Designing a minibinder against a MADF domain-containing protein

The binder covers a largely helical surface of a MADF domain-containing protein from Ditrysia, where hydrophobic side chains lie among charged ones. It is an 86-residue minibinder that meets this surface with its second and third helices.

Target sequence: MAKEREAWTKTIDLIRELSYLWDKKHKEYFNRDMRQEAFKMLLQLFNEETGKNTTLADFKKKLENMRTTYGRELKKVNASKQTGSGSNDIYVPSVWYYRLFEFLEGTTEPCRPGTDTLDEVR

Starting binder sequence: MEEEEEEESEEEIEELKEVVKEALEIFKEKIKEFPPDEGEKERKYLLFELERLEERYPEANSEEALLRLLRVVLLFIEFLEAEAKR

This is the structural model for those sequences.
């Protein structure tokens, strides 16, 4: 578990540095070949670190599941900011990788506080 | 008229800059050793990443920025070393 957590930490930190993988404004965001090569590299590094033989499909699925969970936890944090005006009332996610995905917050939310959680059209 | 506290911080930053510069040169040399007939798409990808990292280097002036850049470069070097031994 700790070894796998370290490998996921390295993977997510590297994705943060490869902005074309998550920033829709990047000119290479839609470049299928660049994305394919990036994920192949990430997978190889992950498998070497963990000693596993994870497939590319399973690797991508786990990443997407983690990102989806991050989004749900972020919504809880944002909702708690509306009901609590002080920092002591803010929801604190318990999932261990939450903070690793905080770089996505700026790409998925409007810059205006409070309105992005209400205007998510849910 | 050197302030030891500031000088130590600047010296530490300059040392990190030299380490990152050396790592970038190693990455560049590893790409040149990559077999062109086995991975043209992968070579193109690696050259793209090298260019991105070289553009970041002159803008990295804090310990945090330099350590993040170094970590990324070292991961690319690790990847290339694994490819060479496969």
């Amino acid at each position: 578990m700790a070894k796998e957590r370290e490998a996921w930490t390295k993977t997510i930190d590297l994705i943060r540095e490869l902005s074309y993988l998550w920033d829709k404004k990047h000119k290479e965001y839609f470049n299928r070949d660049m994305r394919q090569e990036a994920f192949k590299m990430l997978l190889q590094l992950f498998n070497e670190e963990t000693g596993k033989n994870t497939t590319l499909a399973d690797f991508k699925k786990k990443l997407e599941n983690m990102r989806t969970t991050y989004g749900r936890e972020l919504k809880k944090v944002n909702a708690s900011k509306q009901t609590g005006s002080g920092s002591n009332d803010i929801y604190v996610p318990s999932v261990w990788y939450y903070r690793l995905f905080e770089f996505l917050e700026g790409t998925t939310e409007p810059c205006r506080p409070g309105t992005d959680t209400l205007d998510e059209v849910r | 008229m050197e302030e030891e506290e500031e000088e130590e911080s600047e010296e530490e930053i300059e040392e990190l800059k030299e380490v990152v510069k050396e790592a970038l040169e190693i990455f560049k040399e590893k790409i040149k050793e990559f077999p062109p007939d086995e991975g043209e798409k992968e070579r193109k990808y690696l050259l793209f990443e090298l260019e991105r990292l070289e553009e970041r280097y002159p803008e990295a002036n804090s310990e945090e920025a330099l350590l993040r850049l170094l970590r990324v470069v070292l991961l690319f070097i690790e990847f290339l070393e694994a490819e060479a031994k496969r």

All structures and outcomes here are computed predictions, and none has been checked by experiment. Each design is made from, and compared with, the baseline, the best design so far. Mutations are always in the binder, and target residues are identified as such.

1. What happens when Phe48 and Arg68 both become Trp? Prediction: Affinity is predicted to be much lower, and the starting sequence remains the baseline. The binder adopts a different pose. Position 48, on helix 2, trades target Tyr20, Glu28 and Met34 for His26. Position 68, on helix 3, loses its salt bridge to target Glu17 and lies against Lys10, Asp13 and Leu14.

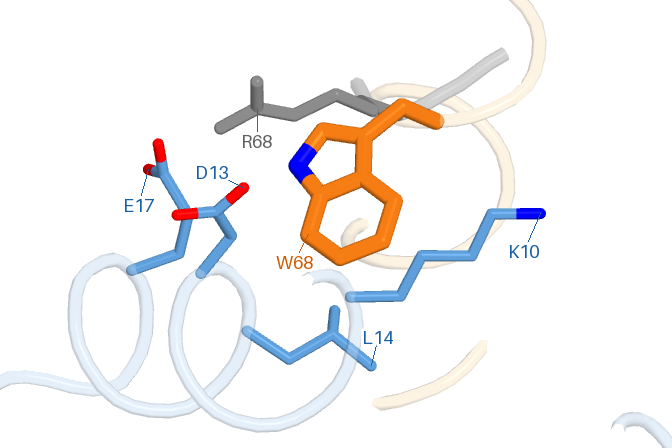
Arg68 to Trp near target Lys10, Asp13, Leu14 and Glu17, with the old binder overlaid on the new pose (old side chain gray, new orange, target residues blue). Dashes in these pictures mark polar contacts in a single prediction; a bond that most other predictions lack is treated as absent in the text.

2. How does Tyr45 to Met with Glu49 to Ala fare? Prediction: Predicted affinity is higher, and this becomes the baseline. Both helix 2 positions give up hydrogen bonds to target Tyr20. Met45 keeps target Glu37 and Ala38 and exchanges Met34 for Met41, while Ala49 grazes target Leu18, which Phe48 now also reaches. Slimmer nonpolar side chains may fit this hydrophobic patch better.

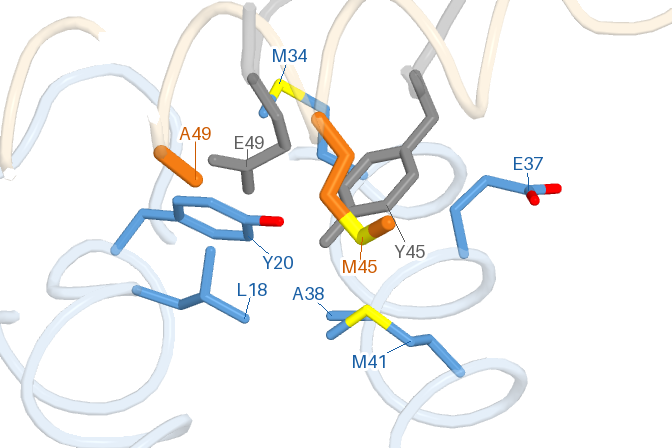
Tyr45 to Met and Glu49 to Ala, with target Leu18, Tyr20, Met34, Glu37, Ala38 and Met41.

3. What follows from Met45 to Arg and Phe48 to Met? Prediction: The predicted effect is strongly negative. No reliable pose emerges, so the new contacts are unknown. A charge beside target Ala38 and Met41 may be costly, as may losing the ring against target Leu18, Tyr20 and His26.

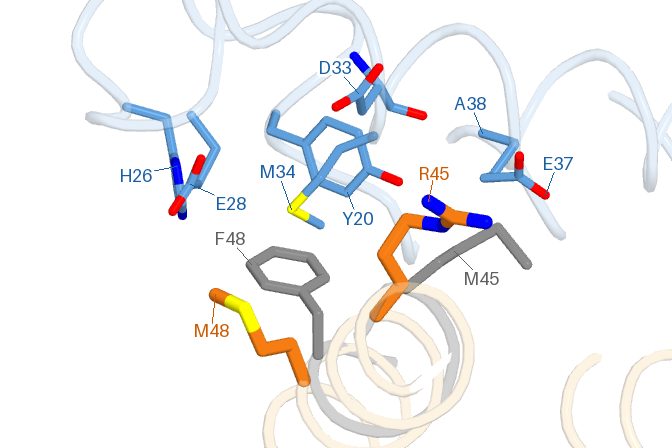
Met45 to Arg and Phe48 to Met overlaid on the earlier pose, near target Tyr20, His26, Met34 and Glu37.

4. What do Val72 to Ile and Phe79 to Trp do on helix 3? Prediction: They are predicted to impair binding. Ile72 keeps target Asp13 and Glu17. Trp79 retains target Met41 and Leu45 and hydrogen-bonds to Gln44, but the binder's Glu78 loses target Leu45. The extra bulk may disturb the fit.

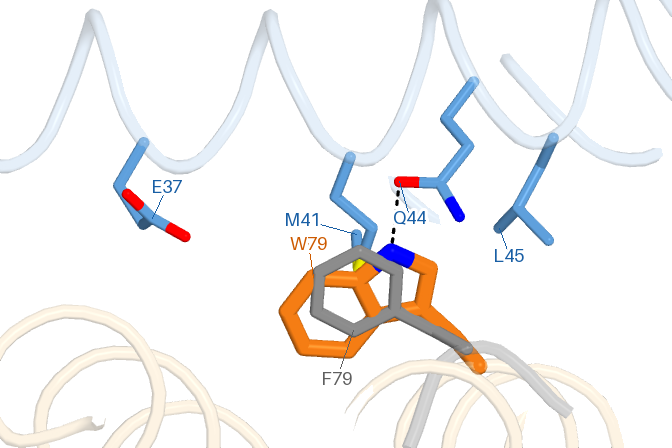
Phe79 to Trp, with target Met41, Gln44 and Leu45.

5. What about Ala65 to Asp with Phe79 to Tyr? Prediction: The pair is predicted to improve binding and joins the baseline. Position 65 has no lasting target contact either way, and Tyr79 meets target Met41, Gln44 and Leu45 just as Phe did. The contacts do not explain the gain.

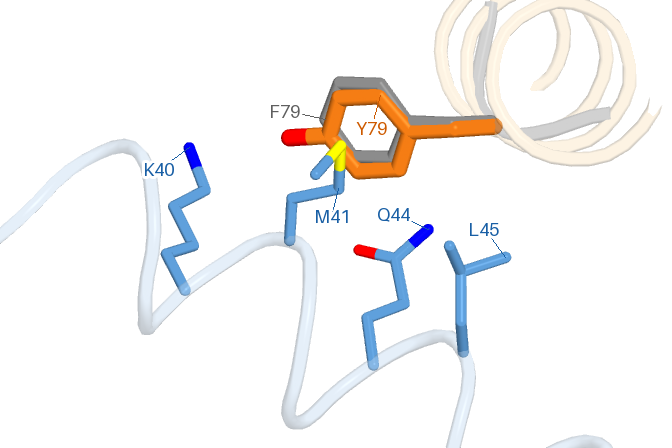
Phe79 to Tyr, with target Lys40, Met41, Gln44 and Leu45.

6. How do Arg71 to His and Val72 to Thr affect binding? Prediction: Predicted affinity is far lower. His71 loses the salt bridge to target Asp13, and Thr72 also leaves Asp13, keeping only target Glu17. Releasing Asp13 at both positions, or making position 72 polar, could be responsible.

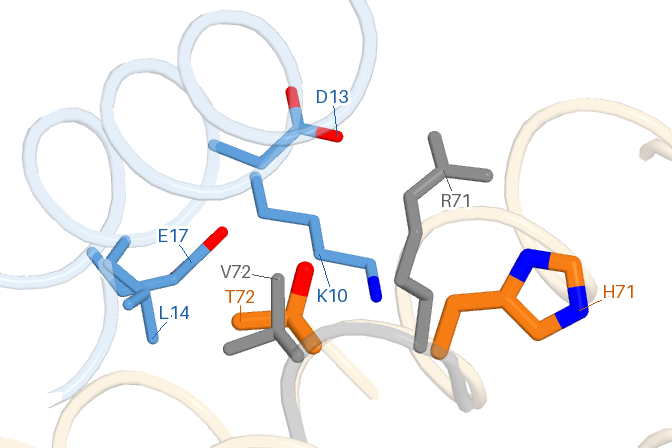
Arg71 to His and Val72 to Thr, with target Lys10, Asp13, Leu14 and Glu17.

7. What comes of Phe48 to Tyr and Ala49 to Asn? Prediction: The predicted effect is negative. Tyr48 hydrogen-bonds to target His26 and Asn49 to target Tyr20, but both leave target Leu18, and the binder's Lys44 loses a salt bridge to target Glu28. The new hydrogen bonds may not repay the cost of shedding water from polar groups.

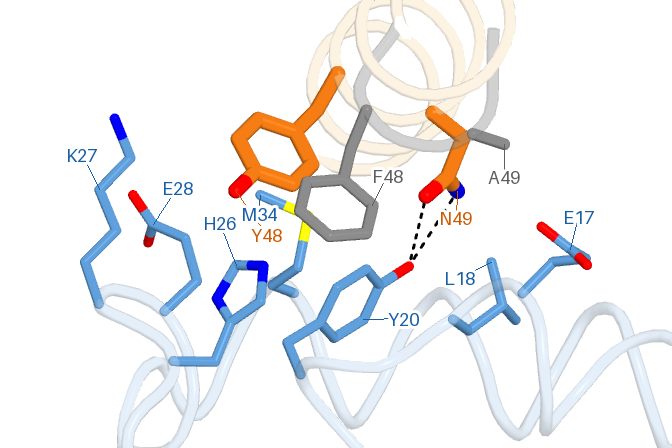
Phe48 to Tyr and Ala49 to Asn, with target Leu18, Tyr20, His26 and Glu28.

8. What if Leu53 to Ile, Leu69 to Phe, Tyr79 to Asn and Arg86 to Gln are combined? Prediction: They are predicted to impair binding severely. The model cannot place the binder with confidence. Asn probably cannot replace the ring covering target Met41 and Leu45, but positions 53 and 69, beside target Glu17, may also contribute.

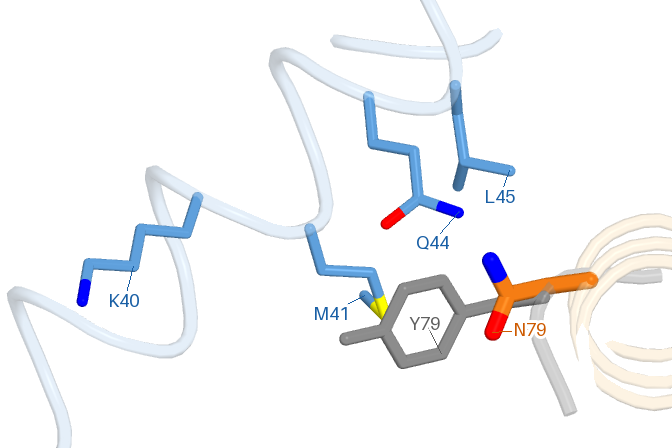
Tyr79 to Asn, with target Met41, Gln44 and Leu45.

9. What is the effect of Met45 to Tyr with Leu53 to Tyr? Prediction: Predicted affinity is much lower. Again the pose is uncertain. Met45 sat against target Glu37, Ala38 and Met41, and Leu53 against target Glu17. The starting binder accommodated Tyr45, so crowding at position 53, or the combination, is a plausible cause.

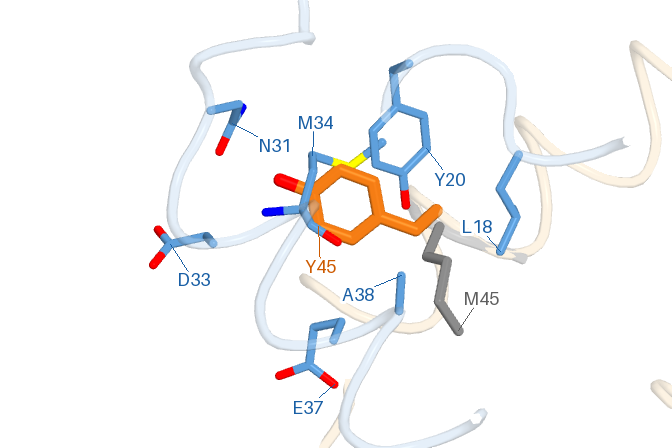
Met45 to Tyr overlaid on the earlier pose, near target Met34, Glu37 and Ala38.

10. How does a design with Glu42 to Lys, Glu55 to Arg, Ala82 to Met and Arg86 to Gln compare? Prediction: The predicted effect is positive, and all four enter the baseline. Lys42 removes a like charge near target Glu37, and Met82 rests against target Gln44 and Glu48, which Ala scarcely reached. Either could help. Arg55 makes no persistent contact, and Gln86 gives up a hydrogen bond to target Gln44.

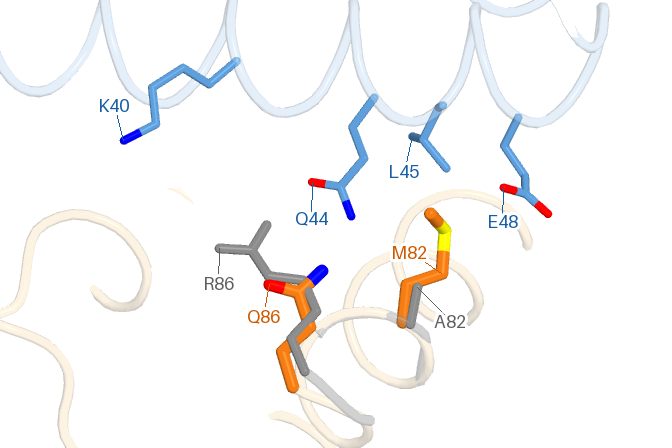
Ala82 to Met and Arg86 to Gln, with target Gln44, Leu45 and Glu48.

11. What happens with Ala49 to Gly and Glu83 to Gln? Prediction: Predicted affinity is about the same, so the baseline stays. Gly49 loses only a faint contact with target Leu18. Gln83 preserves the hydrogen bond to target Gln44, suggesting that this bond needs no charge.

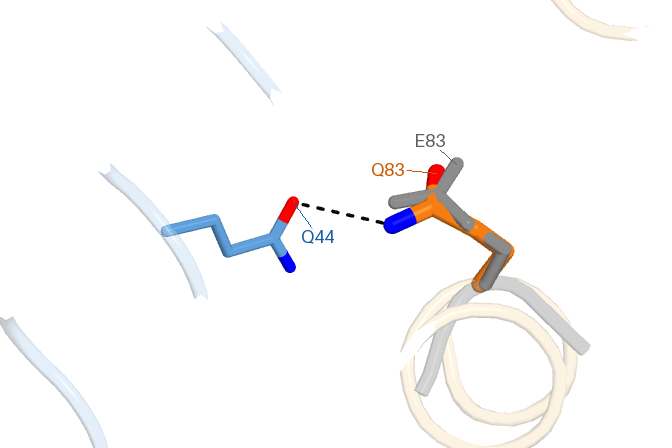
Glu83 to Gln, with target Gln44.

12. And if Glu83 to Gln is paired with Leu75 to Ser? Prediction: The predicted effect is neutral, and neither is kept. Ser75, though small, still touches target Lys10 and Leu14, and Gln83 still bonds to target Gln44. New salt bridges, from Arg68 to target Asp13 and Glu78 to target Lys10, may offset the lost hydrophobic surface.

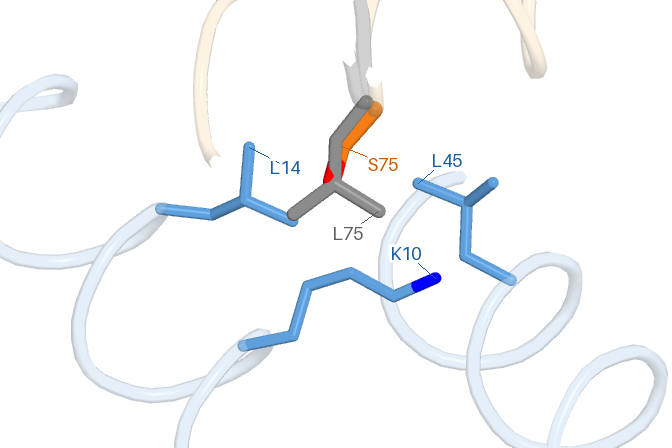
Leu75 to Ser, with target Lys10, Leu14 and Leu45.

13. What do Arg52 to Asn and Arg56 to His do on helix 2? Prediction: Binding is predicted to be essentially unchanged, and the baseline stands. Both salt bridges to target Glu17 disappear. However, Asn52 hydrogen-bonds to target Ser19 and the Glu17 backbone, and His56 to Glu17, which may compensate. A like charge near target Arg16 also goes.

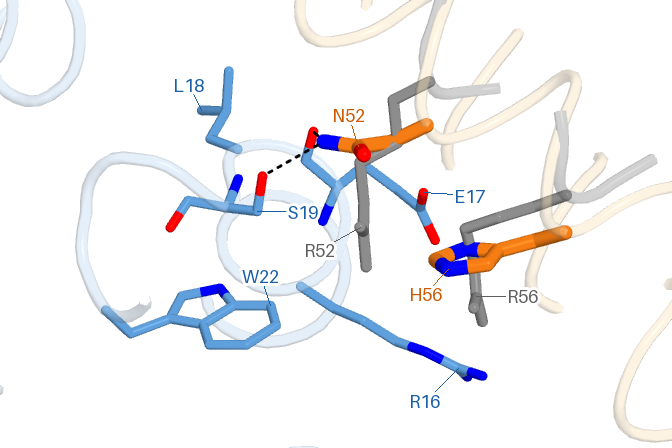
Arg52 to Asn and Arg56 to His, with target Arg16, Glu17 and Ser19.

14. How do Ala49 to Glu and Leu75 to Phe fare? Prediction: Predicted affinity is lower. Glu49 regains its hydrogen bond to target Tyr20, and Phe75 leaves target Lys10 for Met41, Leu42 and Leu45 while keeping Leu14. The pose shifts, drawing Phe48 off target Leu18 and Arg52 off the target Arg16 backbone. These losses may outweigh the gains.

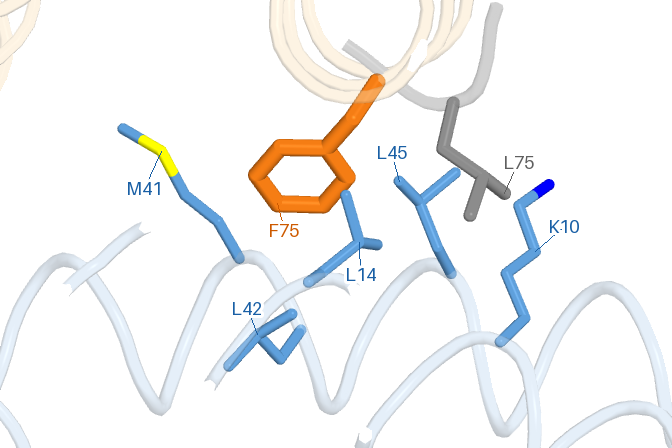
Leu75 to Phe, with target Lys10, Leu14, Met41, Leu42 and Leu45.

15. What results from Phe48 to Tyr with Glu83 to Pro? Prediction: The pair is predicted to impair binding. Tyr48 again gains a hydrogen bond to target His26 and loses target Leu18. Pro83 drops the hydrogen bond to target Gln44 and may distort the end of helix 3.

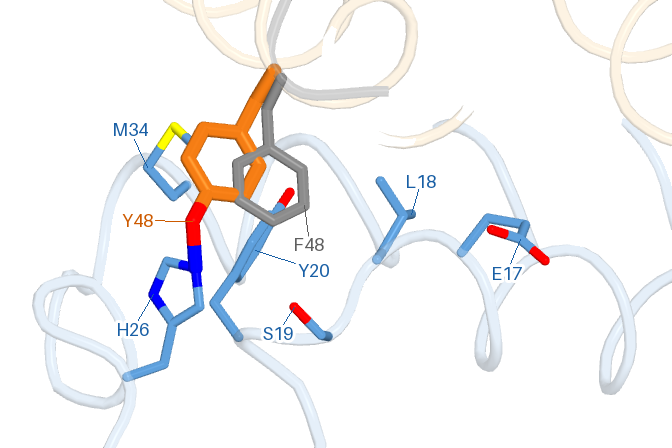
Phe48 to Tyr, with target Leu18, Tyr20, His26 and Met34.

16. What about Arg52 to His, Arg68 to Ala, Leu69 to Val and Gln86 to Phe? Prediction: Together their predicted effect is negative. His52 hydrogen-bonds to target Glu17 but loses the salt bridge, along with target Arg16 and Ser19. Ala68 leaves target Asp13, Val69 only brushes target Arg16 and Glu17, and Phe86 has no stable contact. Thinner coverage of this charged stretch is a possible cause.

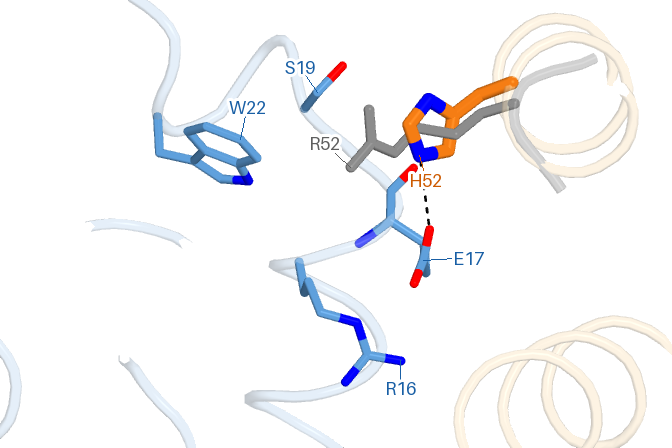
Arg52 to His, with target Arg16, Glu17 and Ser19.

17. What follows from Glu10 to Pro, Gly39 to Arg, Phe48 to Leu and Glu78 to Lys? Prediction: Predicted affinity hardly moves, and the baseline is retained. Positions 10 and 39 make no regular target contact, and Lys78 touches target Leu45 as Glu did. Leu48 keeps target Tyr20 but loses Leu18, His26 and Met34, so nonpolar contact with Tyr20 may be enough here.

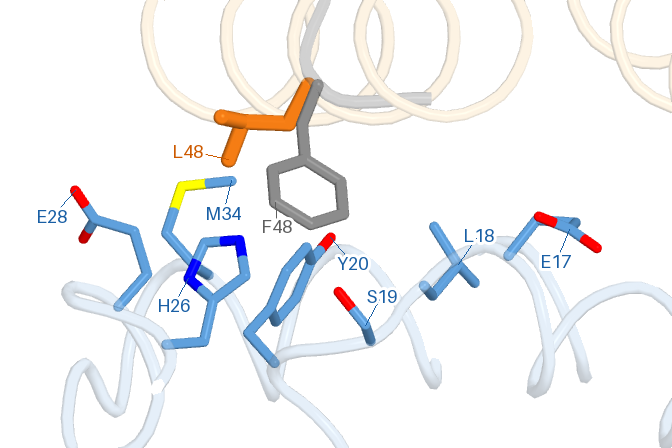
Phe48 to Leu, with target Leu18, Tyr20, His26 and Met34.

18. What if Phe48 to Leu comes with Arg71 to Asp, Phe76 to Leu and Gln86 to Asn? Prediction: No appreciable change in affinity is predicted, and none is carried forward. Leu48 holds target Tyr20, Leu76 keeps target Leu14 and Met41 but not Leu18, and Asn86 loses a marginal contact. Asp71 forfeits the salt bridge to target Asp13, but Arg68 forms one instead, perhaps explaining the tolerance.

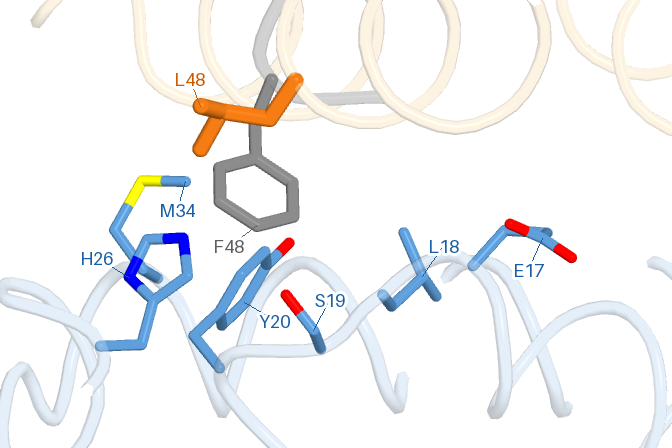
Phe48 to Leu, with target Glu17, Leu18, Tyr20 and Met34.

19. How do Lys42 to Glu, Arg52 to Asn, Glu64 to Gln and Leu75 to Tyr compare with the baseline? Prediction: Predicted affinity is far lower. Glu42 restores the like charge near target Glu37. Asn52 loses the salt bridge to target Glu17 and, unlike in design 13, misses target Ser19. Tyr75 still meets target Lys10 and Leu14, but Phe76 loses target Leu18. Gln64 has no consistent contact. Several costs may add up.

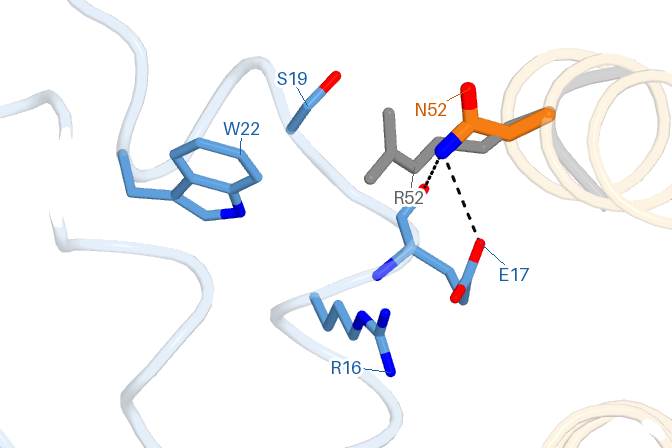
Arg52 to Asn, with target Arg16, Glu17 and Ser19.

Design 10 is the best overall, with a confidently modelled interface and much higher predicted affinity than the start. It carries the mutations of designs 2, 5 and 10.

Final binder sequence: MEEEEEEESEEEIEELKEVVKEALEIFKEKIKEFPPDEGEKKRKMLLFALERLERRYPEANSEEDLLRLLRVVLLFIEYLEMEAKQ

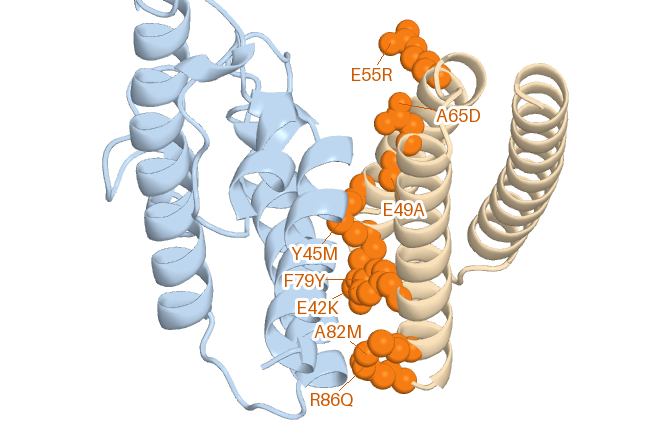
The final complex, with the target pale blue, the binder pale orange and side chains that differ from the start as orange spheres.

Because mutations came in groups, preferences at single positions are inferences. On helix 2, the predictions favor Met45 against target Ala38 and Met41, Phe or Leu at 48 against target Tyr20, and a tiny residue at 49. On helix 3, they favor Val72, Phe or Leu at 76 over target Leu14 and Met41, Tyr79 over target Met41 and Leu45, and Met82 beside target Gln44 and Glu48.

Among polar contacts, they favor Arg or suitable hydrogen-bond donors at 52 and 56 for target Glu17, a salt bridge from 68 or 71 to target Asp13, and Glu or Gln at 83 for target Gln44. Best avoided, by these predictions, are a negative charge at 42, Arg at 45, Tyr or Trp at 48, larger polar residues at 49, aromatic rings at 75, and Trp or Asn at 79.